The target is the bacterial molybdopterin synthase sulfur carrier subunit: MATIRIPSTMRTLTRNQADVVIPGATVREVLANLDASYPGIGSKLLDERGAVRRYVNVFLNEDDIRALSELDTPVQDSDRLTLIPAMAGG

We start from this antibody Fv: VH: QVQLVQSGAEVKKPGASVKVSCKGSGYDFTIFHIHWVRQAPGQRLEWIGEIMPKYGKPKYNQKFKGRVTLTVDISASTAYMELSSLRSEDTAVYYCARDDDSYALPIWGQGTLVTVSS VL: DVVMTQSPLSLPVTPGEPASISCRSSQSLLSSRNKNLLNWYLQKPGQSPQLLIYGASNRASGVPDRFSGSGSGTDFTLKISRVEAEDVGVYYCMQSLETPYTFGQGTKVEIK

A model of the two together, with the target as the first chain:
Amino acid sequence: MATIRIPSTMRTLTRNQADVVIPGATVREVLANLDASYPGIGSKLLDERGAVRRYVNVFLNEDDIRALSELDTPVQDSDRLTLIPAMAGG
Amino acid sequence: QVQLVQSGAEVKKPGASVKVSCKGSGYDFTIFHIHWVRQAPGQRLEWIGEIMPKYGKPKYNQKFKGRVTLTVDISASTAYMELSSLRSEDTAVYYCARDDDSYALPIWGQGTLVTVSS
Amino acid sequence: DVVMTQSPLSLPVTPGEPASISCRSSQSLLSSRNKNLLNWYLQKPGQSPQLLIYGASNRASGVPDRFSGSGSGTDFTLKISRVEAEDVGVYYCMQSLETPYTFGQGTKVEIK
């Protein structure tokens, strides 16, 4: 189970929750389970090939997953994912 | 206006190396990958590789692995392709192109002719 | 590597007539997101390739509506409803589902 910080621009898709707890052993699994729990959010996060959209950053704790193993990055129970839209951060 | 501008034509001898530059403008250079594609005279387009500029992470067509090196200089918004151990079969126009979330290549440089002759 | 096969390789057309180009892949181009990662390009004489169609059926910005794409999985078609003189050049399909990206042989469209 990881805690996911939802950006304000997506919170209507998570029933106005800023943080949600989602299972998964990799970032890929966590994001897939997030989309299953909150339909519609996957299209905001994932591109046509199923990678993280170029204007979305995903941090595992303090680290950009693009500097790690991207969607294959392992996730542990105490981990925190932060979803950051780059355009919203402008 | 998103734009990719490449370095000029090169003439090389077999066994030499060539380094082609591709300068991007009009967008955040760190967001999208730069791809390299070549076209020998009368032949189909052939993908060489791509590079993620933010962390300088390349991916290569295995056909060229060991001979091609992709790099970036983020401060100059410029990507580079270096091809070593040139042969006459490497004579081609070399293009850089930028991708997007659809994984199409919507933006292309003007091309760089590399001629390899003895 | 995914093999892309185009037909015909040469397509002489009369201006105002329709044209159709086929592209077949050696494996399905459908992604885990149910998107067909098949793209069409036109390379006019002396120019860089230009994107016409992405995702099998979506026209790129600025592309006239006489161009349309269709198909799914392994079989794809580009259609030009009425060929104009400016449409001459070589058309390529490209798959971008997996690296290396691969192109078809090209279809040379010319006015007869």

Every structure and binding change here is a computational prediction, and none has been measured.

We begin with H:Asp101→Trp in CDR-H3 (H: and L: mark the heavy and light chains, each numbered sequentially; target residues have no prefix). It is predicted to be strongly deleterious. The aspartate forms a salt bridge with Arg53 and a hydrogen bond to the Arg54 backbone, whereas the tryptophan variant cannot be placed reliably. A bulky, uncharged ring probably suits these arginines poorly, and the starting design remains the running best.

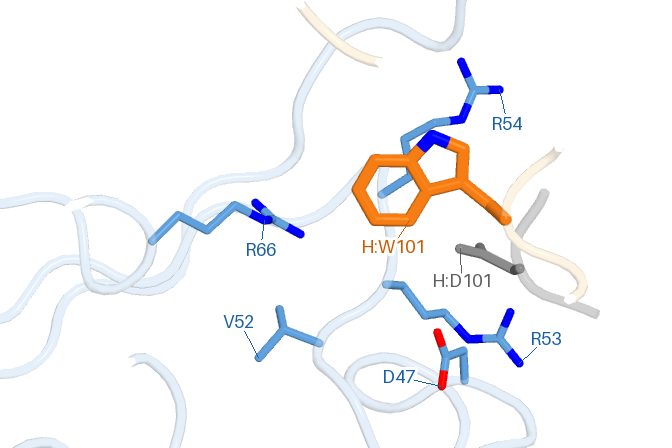
H:Asp101→Trp near Asp47, Arg53 and Arg54, with the old side chain gray, the new one orange and target residues blue. In every panel, a dashed line is a polar contact in that particular model; some don't hold up in repeat predictions, and the text doesn't count them.

In the same loop, H:Tyr103→His is predicted to be beneficial and becomes the running best. Both rings lie against Asp47 and Arg49 and hydrogen-bond to Asp47, but histidine also bonds to Arg49, which gains contact with L:Ser31. An imidazole nitrogen makes a good acceptor for arginine, and this may outweigh losses elsewhere, including the salt bridge from H:Lys57 to Glu70.

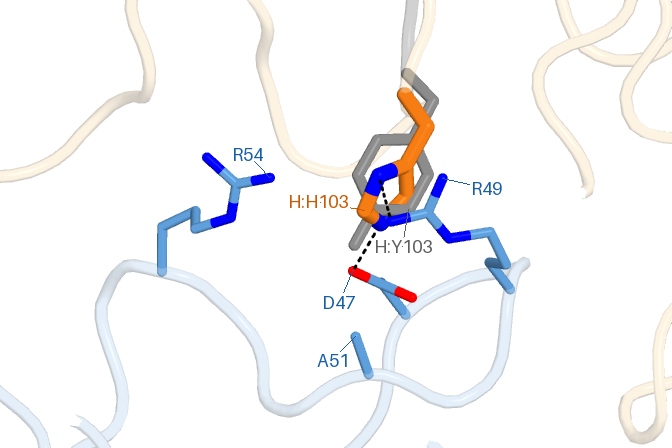
H:Tyr103→His beside Asp47, Arg49 and Arg54.

The H:Asp101→Glu variant is expected to be a weaker binder, so we set it aside. Glutamate keeps the bonds to Arg53 and the Arg54 backbone, but H:Ile31 leaves Arg54, H:Phe32 leaves Tyr55, and H:Lys54 loses its salt bridge to Asp64. The extra methylene may nudge the neighboring loops out of register.

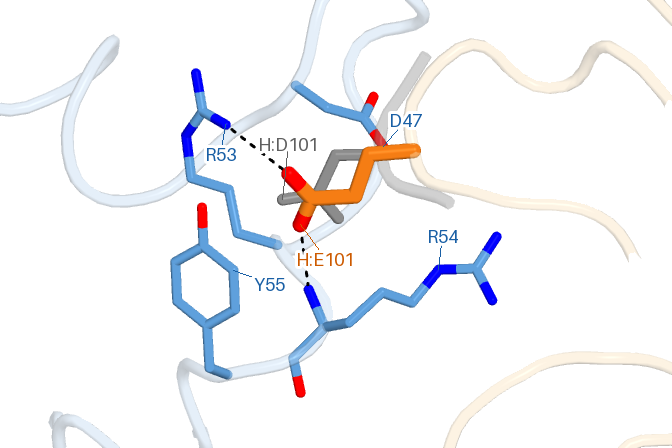
H:Asp101→Glu with Asp47, Arg53, Arg54 and Tyr55.

In CDR-L3, L:Tyr101→His is predicted to be deleterious and is dropped. Tyrosine hydrogen-bonds to Arg49, while histidine only grazes it, probably because the shorter side chain cannot reach as far as the hydroxyl.

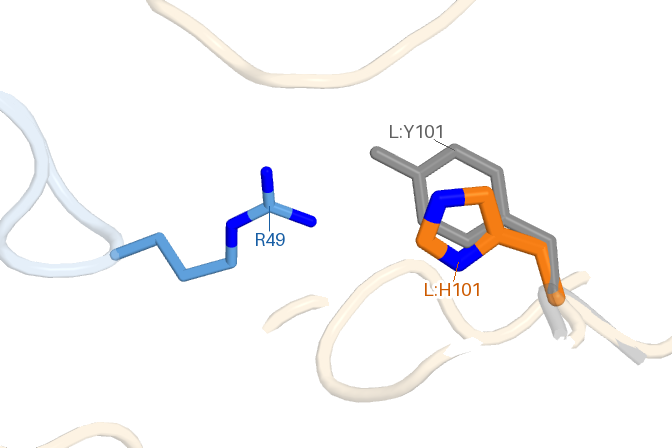
L:Tyr101→His next to Arg49.

For H:Lys57→Glu in CDR-H2, we expect a much weaker binder. Lysine donates hydrogen bonds to the backbone of Arg66 and Leu68. Glutamate cannot donate to those carbonyls and finds no lasting contact, and H:Met52 also comes away from Arg66. Reversing the charge seems to release this edge of the interface, so lysine stays.

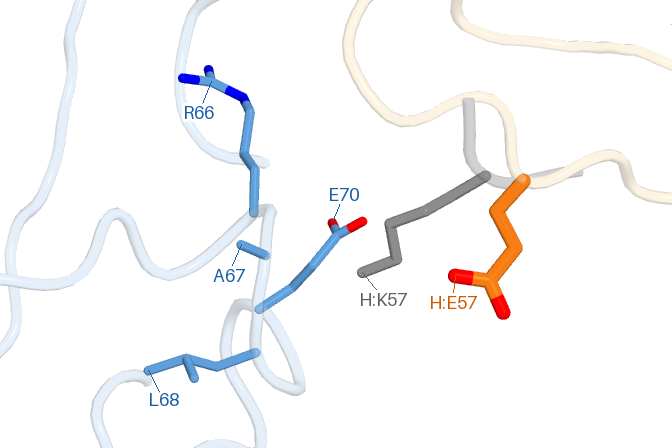
H:Lys57→Glu near Arg66, Leu68 and Glu70.

Nearby, H:Tyr55→Lys is predicted to be highly deleterious and is discarded. Tyrosine hydrogen-bonds to Asp64 and rests across it and the helical residues Arg66 and Ala67. Lysine merely brushes that helix, and the backbone bonds from H:Lys57 disappear. A flexible cation is probably a poor replacement for a flat ring beside an arginine.

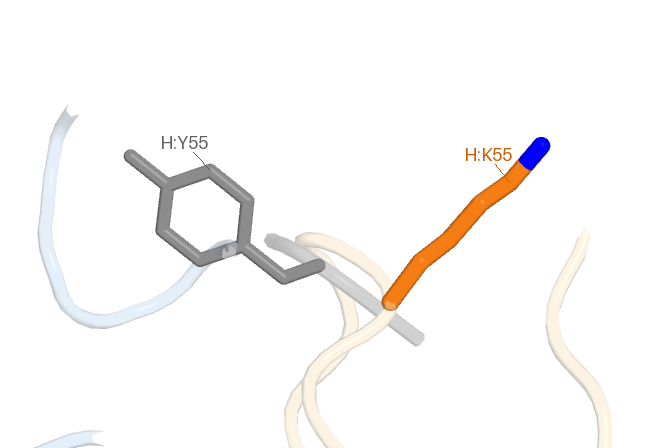
H:Tyr55→Lys, with the old binder overlaid on the new pose and no target residue close enough to draw.

With H:Lys57→Val, the prediction is a weaker binder, and we keep lysine. Valine is short and has no side-chain donor, so the bonds to the Arg66 and Leu68 backbone give way to a faint contact with Arg66. The H:Lys54 salt bridge to Asp64 goes too. Losing the donor appears costly even without a negative charge.

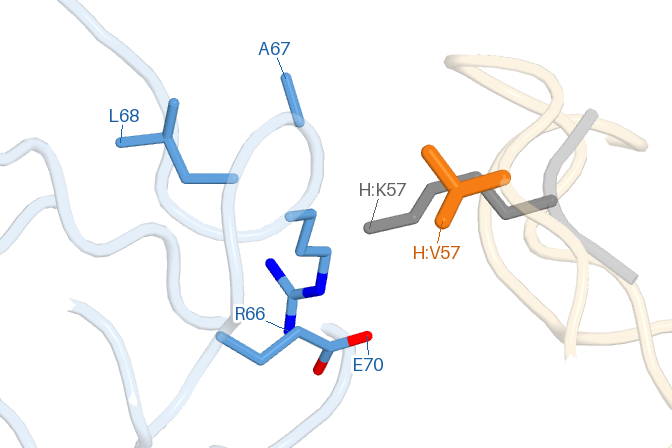
H:Lys57→Val alongside Arg66, Ala67 and Leu68.

Turning to CDR-H1, H:Phe32→Val is predicted to be severely deleterious and is not retained. Phenylalanine sits against Arg54 and Tyr55, whereas valine holds no consistent contact. Hydrophobicity alone seems insufficient without the reach and broad face of the ring.

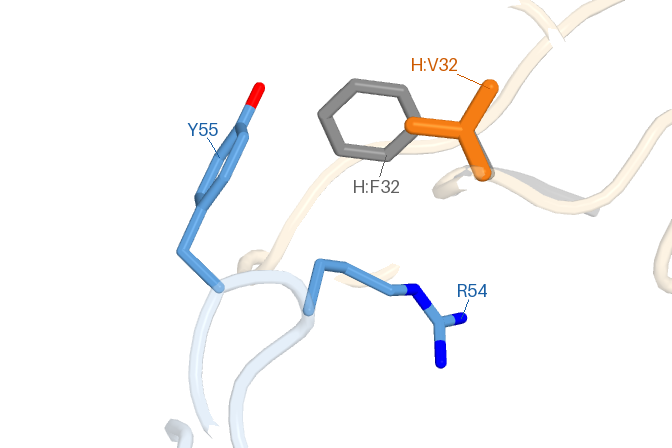
H:Phe32→Val with Arg54 and Tyr55.

In CDR-L1, L:Leu37→Gln is expected to give a stronger binder, and it joins H:His103 in the running best. Either side chain leans on Arg49, though an amide may be a better neighbor for that charged group. Elsewhere, Arg54 gains a salt bridge with H:Asp101 and hydrogen bonds with H:His103 and the H:Asp100 backbone, while L:Arg33 loses its salt bridge to Asp35. These shifts are indirect, so the cause is uncertain.

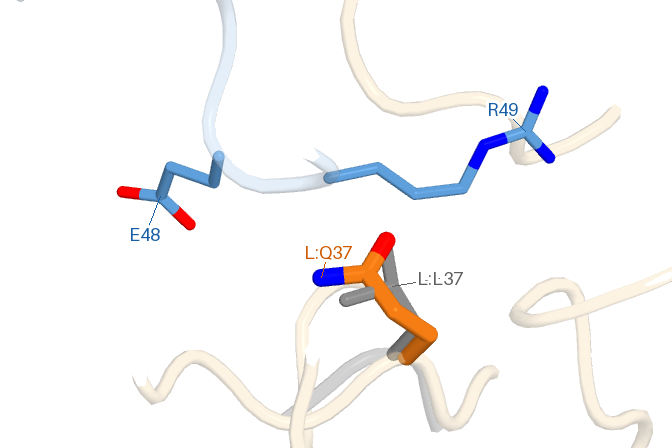
L:Leu37→Gln beside Glu48 and Arg49.

On this background, H:Asp101→Glu is predicted to be deleterious, as before, and aspartate stays. Glutamate still pairs with Arg53 but loses the salt bridge to Arg54, and H:Phe32 parts from Arg54 and Tyr55. Length seems to matter here as well as charge.

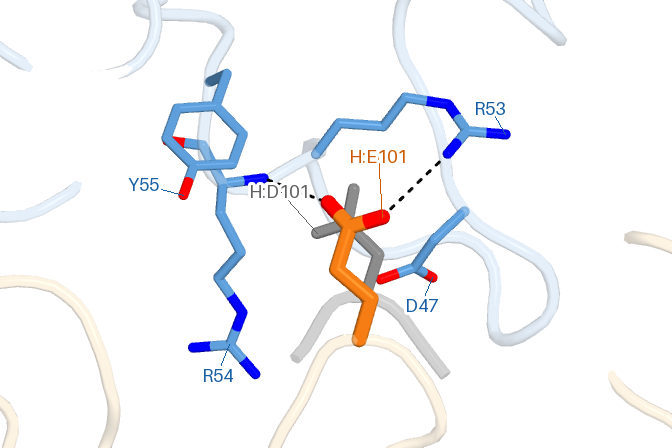
H:Asp101→Glu among Asp47, Arg53, Arg54 and Tyr55.

The reversion H:His103→Tyr is expected to make a far weaker binder. Tyrosine retains the hydrogen bond to Asp47 but gives up those to Arg49 and Arg54, and the H:Asp101 salt bridge to Arg54 breaks. We keep histidine, whose advantage may lie in bonding to acidic and basic neighbors at once.

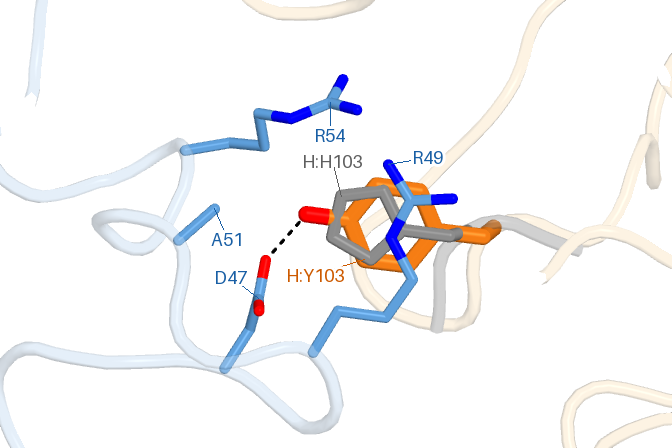
H:His103→Tyr near Asp47, Arg49 and Arg54.

Back in CDR-L1, L:Ser32→Arg is predicted to be neutral, leaving the running best unchanged. Serine only skims Arg49 and Gly50, while arginine reaches over to Arg28. The added contact and the repulsion between like charges may roughly cancel.

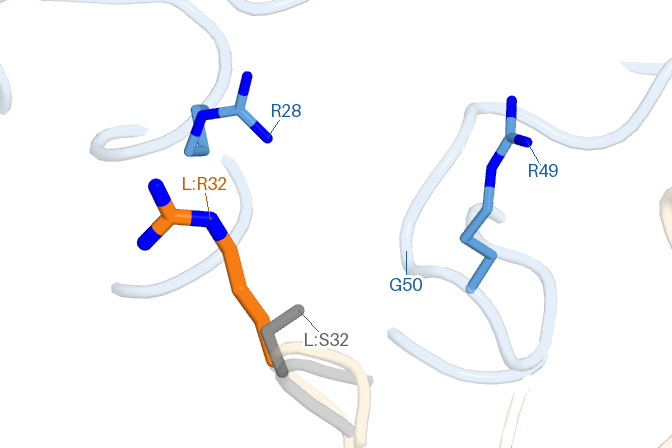
L:Ser32→Arg with Arg28, Arg49 and Gly50.

The CDR-H1 mutation H:Tyr27→Ala is predicted to be deleterious and is left behind. Tyrosine hardly meets the terminal Gly89 and Gly90. Alanine settles against Gly89, and H:Asp28 gains hydrogen bonds to Tyr55 and the Gly89 backbone. However, Arg54 loses its H:Asp100 hydrogen bond and H:Asp101 salt bridge, and L:Arg33 releases the Asp47 backbone. These mixed changes offer no clear explanation, though the ring may support its own loop.

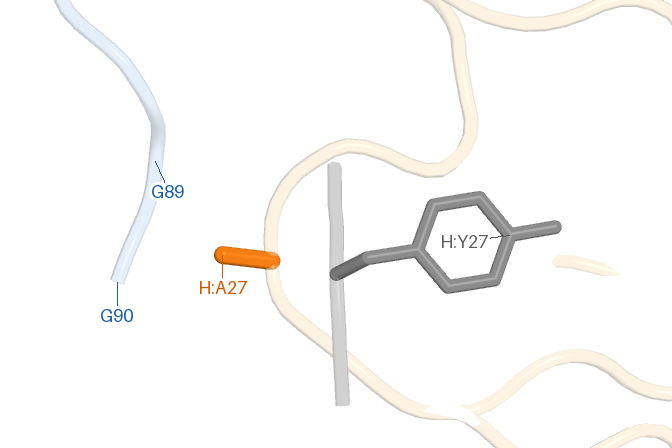
H:Tyr27→Ala next to Gly89 and Gly90.

Further along that loop, H:His33→Asn is predicted to be beneficial and enters the running best. Both residues make only marginal contact with Arg54, and the bonds to Arg54 that appeared with L:Gln37 are lost. The contacts do not explain this gain, and it cautions us against giving those bonds much credit.

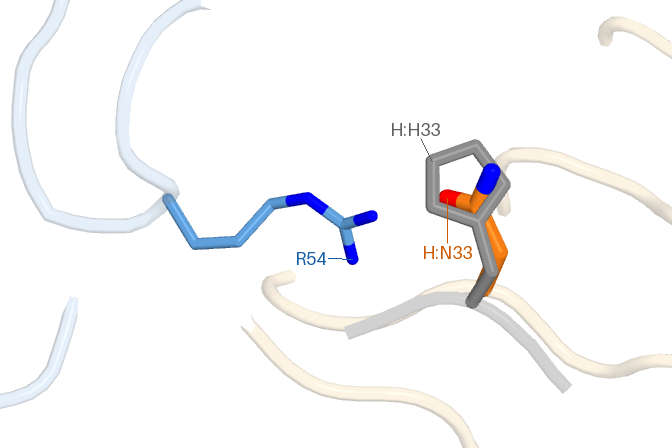
H:His33→Asn beside Arg54.

For H:Lys57→Arg, the predicted effect is neutral, and lysine stays. Arginine makes the same hydrogen bonds to the Arg66 and Leu68 backbone. Taken with glutamate and valine, this suggests that the position needs a long, positively charged donor, and that either basic residue will serve.

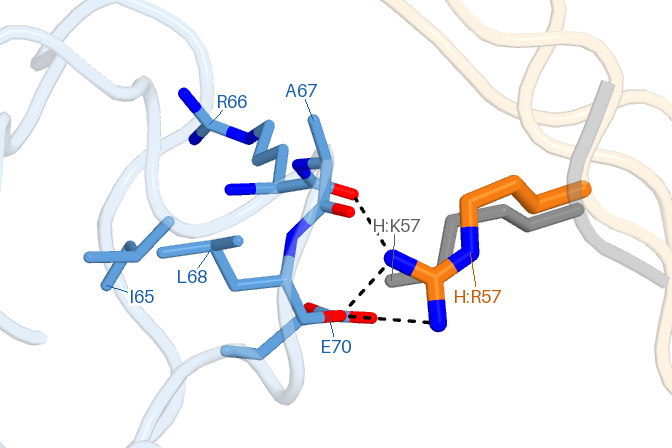
H:Lys57→Arg with Arg66, Leu68 and Glu70.

The H:Phe32→Arg variant is expected to be a much weaker binder, so we pass over it. Arginine still touches Arg54 but brings a like charge close to it and loses Tyr55. The H:Lys54 salt bridge to Asp64 also breaks. Reach alone apparently cannot replace an uncharged aromatic face.

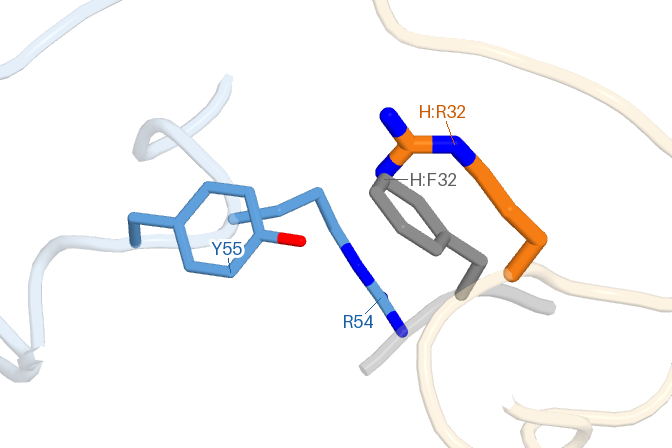
H:Phe32→Arg near Arg54 and Tyr55.

In CDR-L1, L:Ser31→Tyr is predicted to be strongly deleterious and is not kept. Tyrosine lies along Glu48 and Arg49 but lacks serine's hydrogen bond to the Glu48 backbone. Although L:Lys35 gains a salt bridge to Glu48 and the L:Leu97 backbone bonds to Arg49, H:Asp101 loses its pairing with Arg53. The larger ring may shift how this target loop is seated.

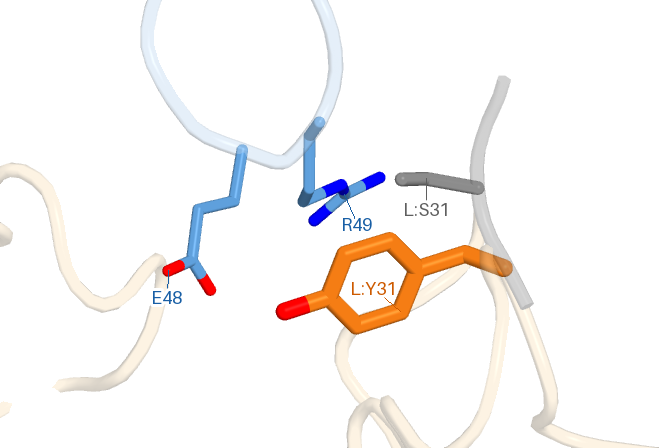
L:Ser31→Tyr alongside Glu48 and Arg49.

The best design overall carries H:Tyr103→His, L:Leu37→Gln and H:His33→Asn, and is expected to be a much stronger binder than the start: VH: QVQLVQSGAEVKKPGASVKVSCKGSGYDFTIFNIHWVRQAPGQRLEWIGEIMPKYGKPKYNQKFKGRVTLTVDISASTAYMELSSLRSEDTAVYYCARDDDSHALPIWGQGTLVTVSS VL: DVVMTQSPLSLPVTPGEPASISCRSSQSLLSSRNKNQLNWYLQKPGQSPQLLIYGASNRASGVPDRFSGSGSGTDFTLKISRVEAEDVGVYYCMQSLETPYTFGQGTKVEIK

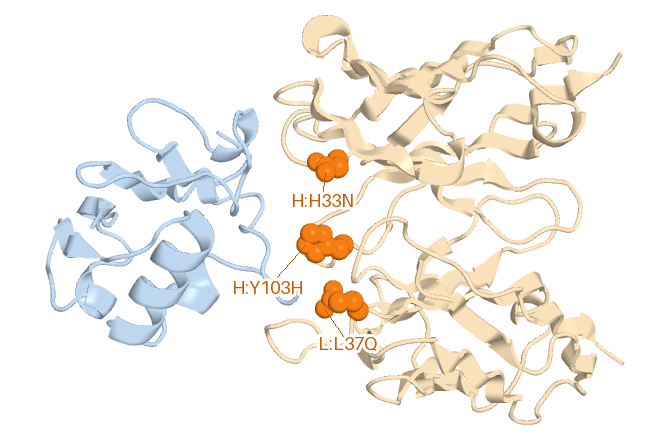
The final complex, with the target pale blue, the binder pale orange and the side chains that differ from the start as orange spheres.

So what does this target want? Along its charged loop from Asp47 to Tyr55, the predictions favor polar side chains of closely matched size. H:Asp101 pairs with Arg53 and H:Asp99 with Arg54, H:His103 links Asp47 and Arg49, L:Tyr101 reaches Arg49, and the small L:Ser31 bonds to the Glu48 backbone. L:Gln37 and H:Asn33 are also preferred, for less certain reasons. Against Arg54 and Tyr55, the preference is for the aromatic ring of H:Phe32.

From Asp64 to Leu68, the predictions favor the ring and hydroxyl of H:Tyr55, with lysine or arginine at H:57 to bond to the target's backbone. Across the interface, they argue against enlarging H:Asp101 or L:Ser31, shortening L:Tyr101 or H:Tyr27, placing an acid or a short hydrophobic residue at H:57, and trading the contacting rings for valine or arginine at H:32 or lysine at H:55.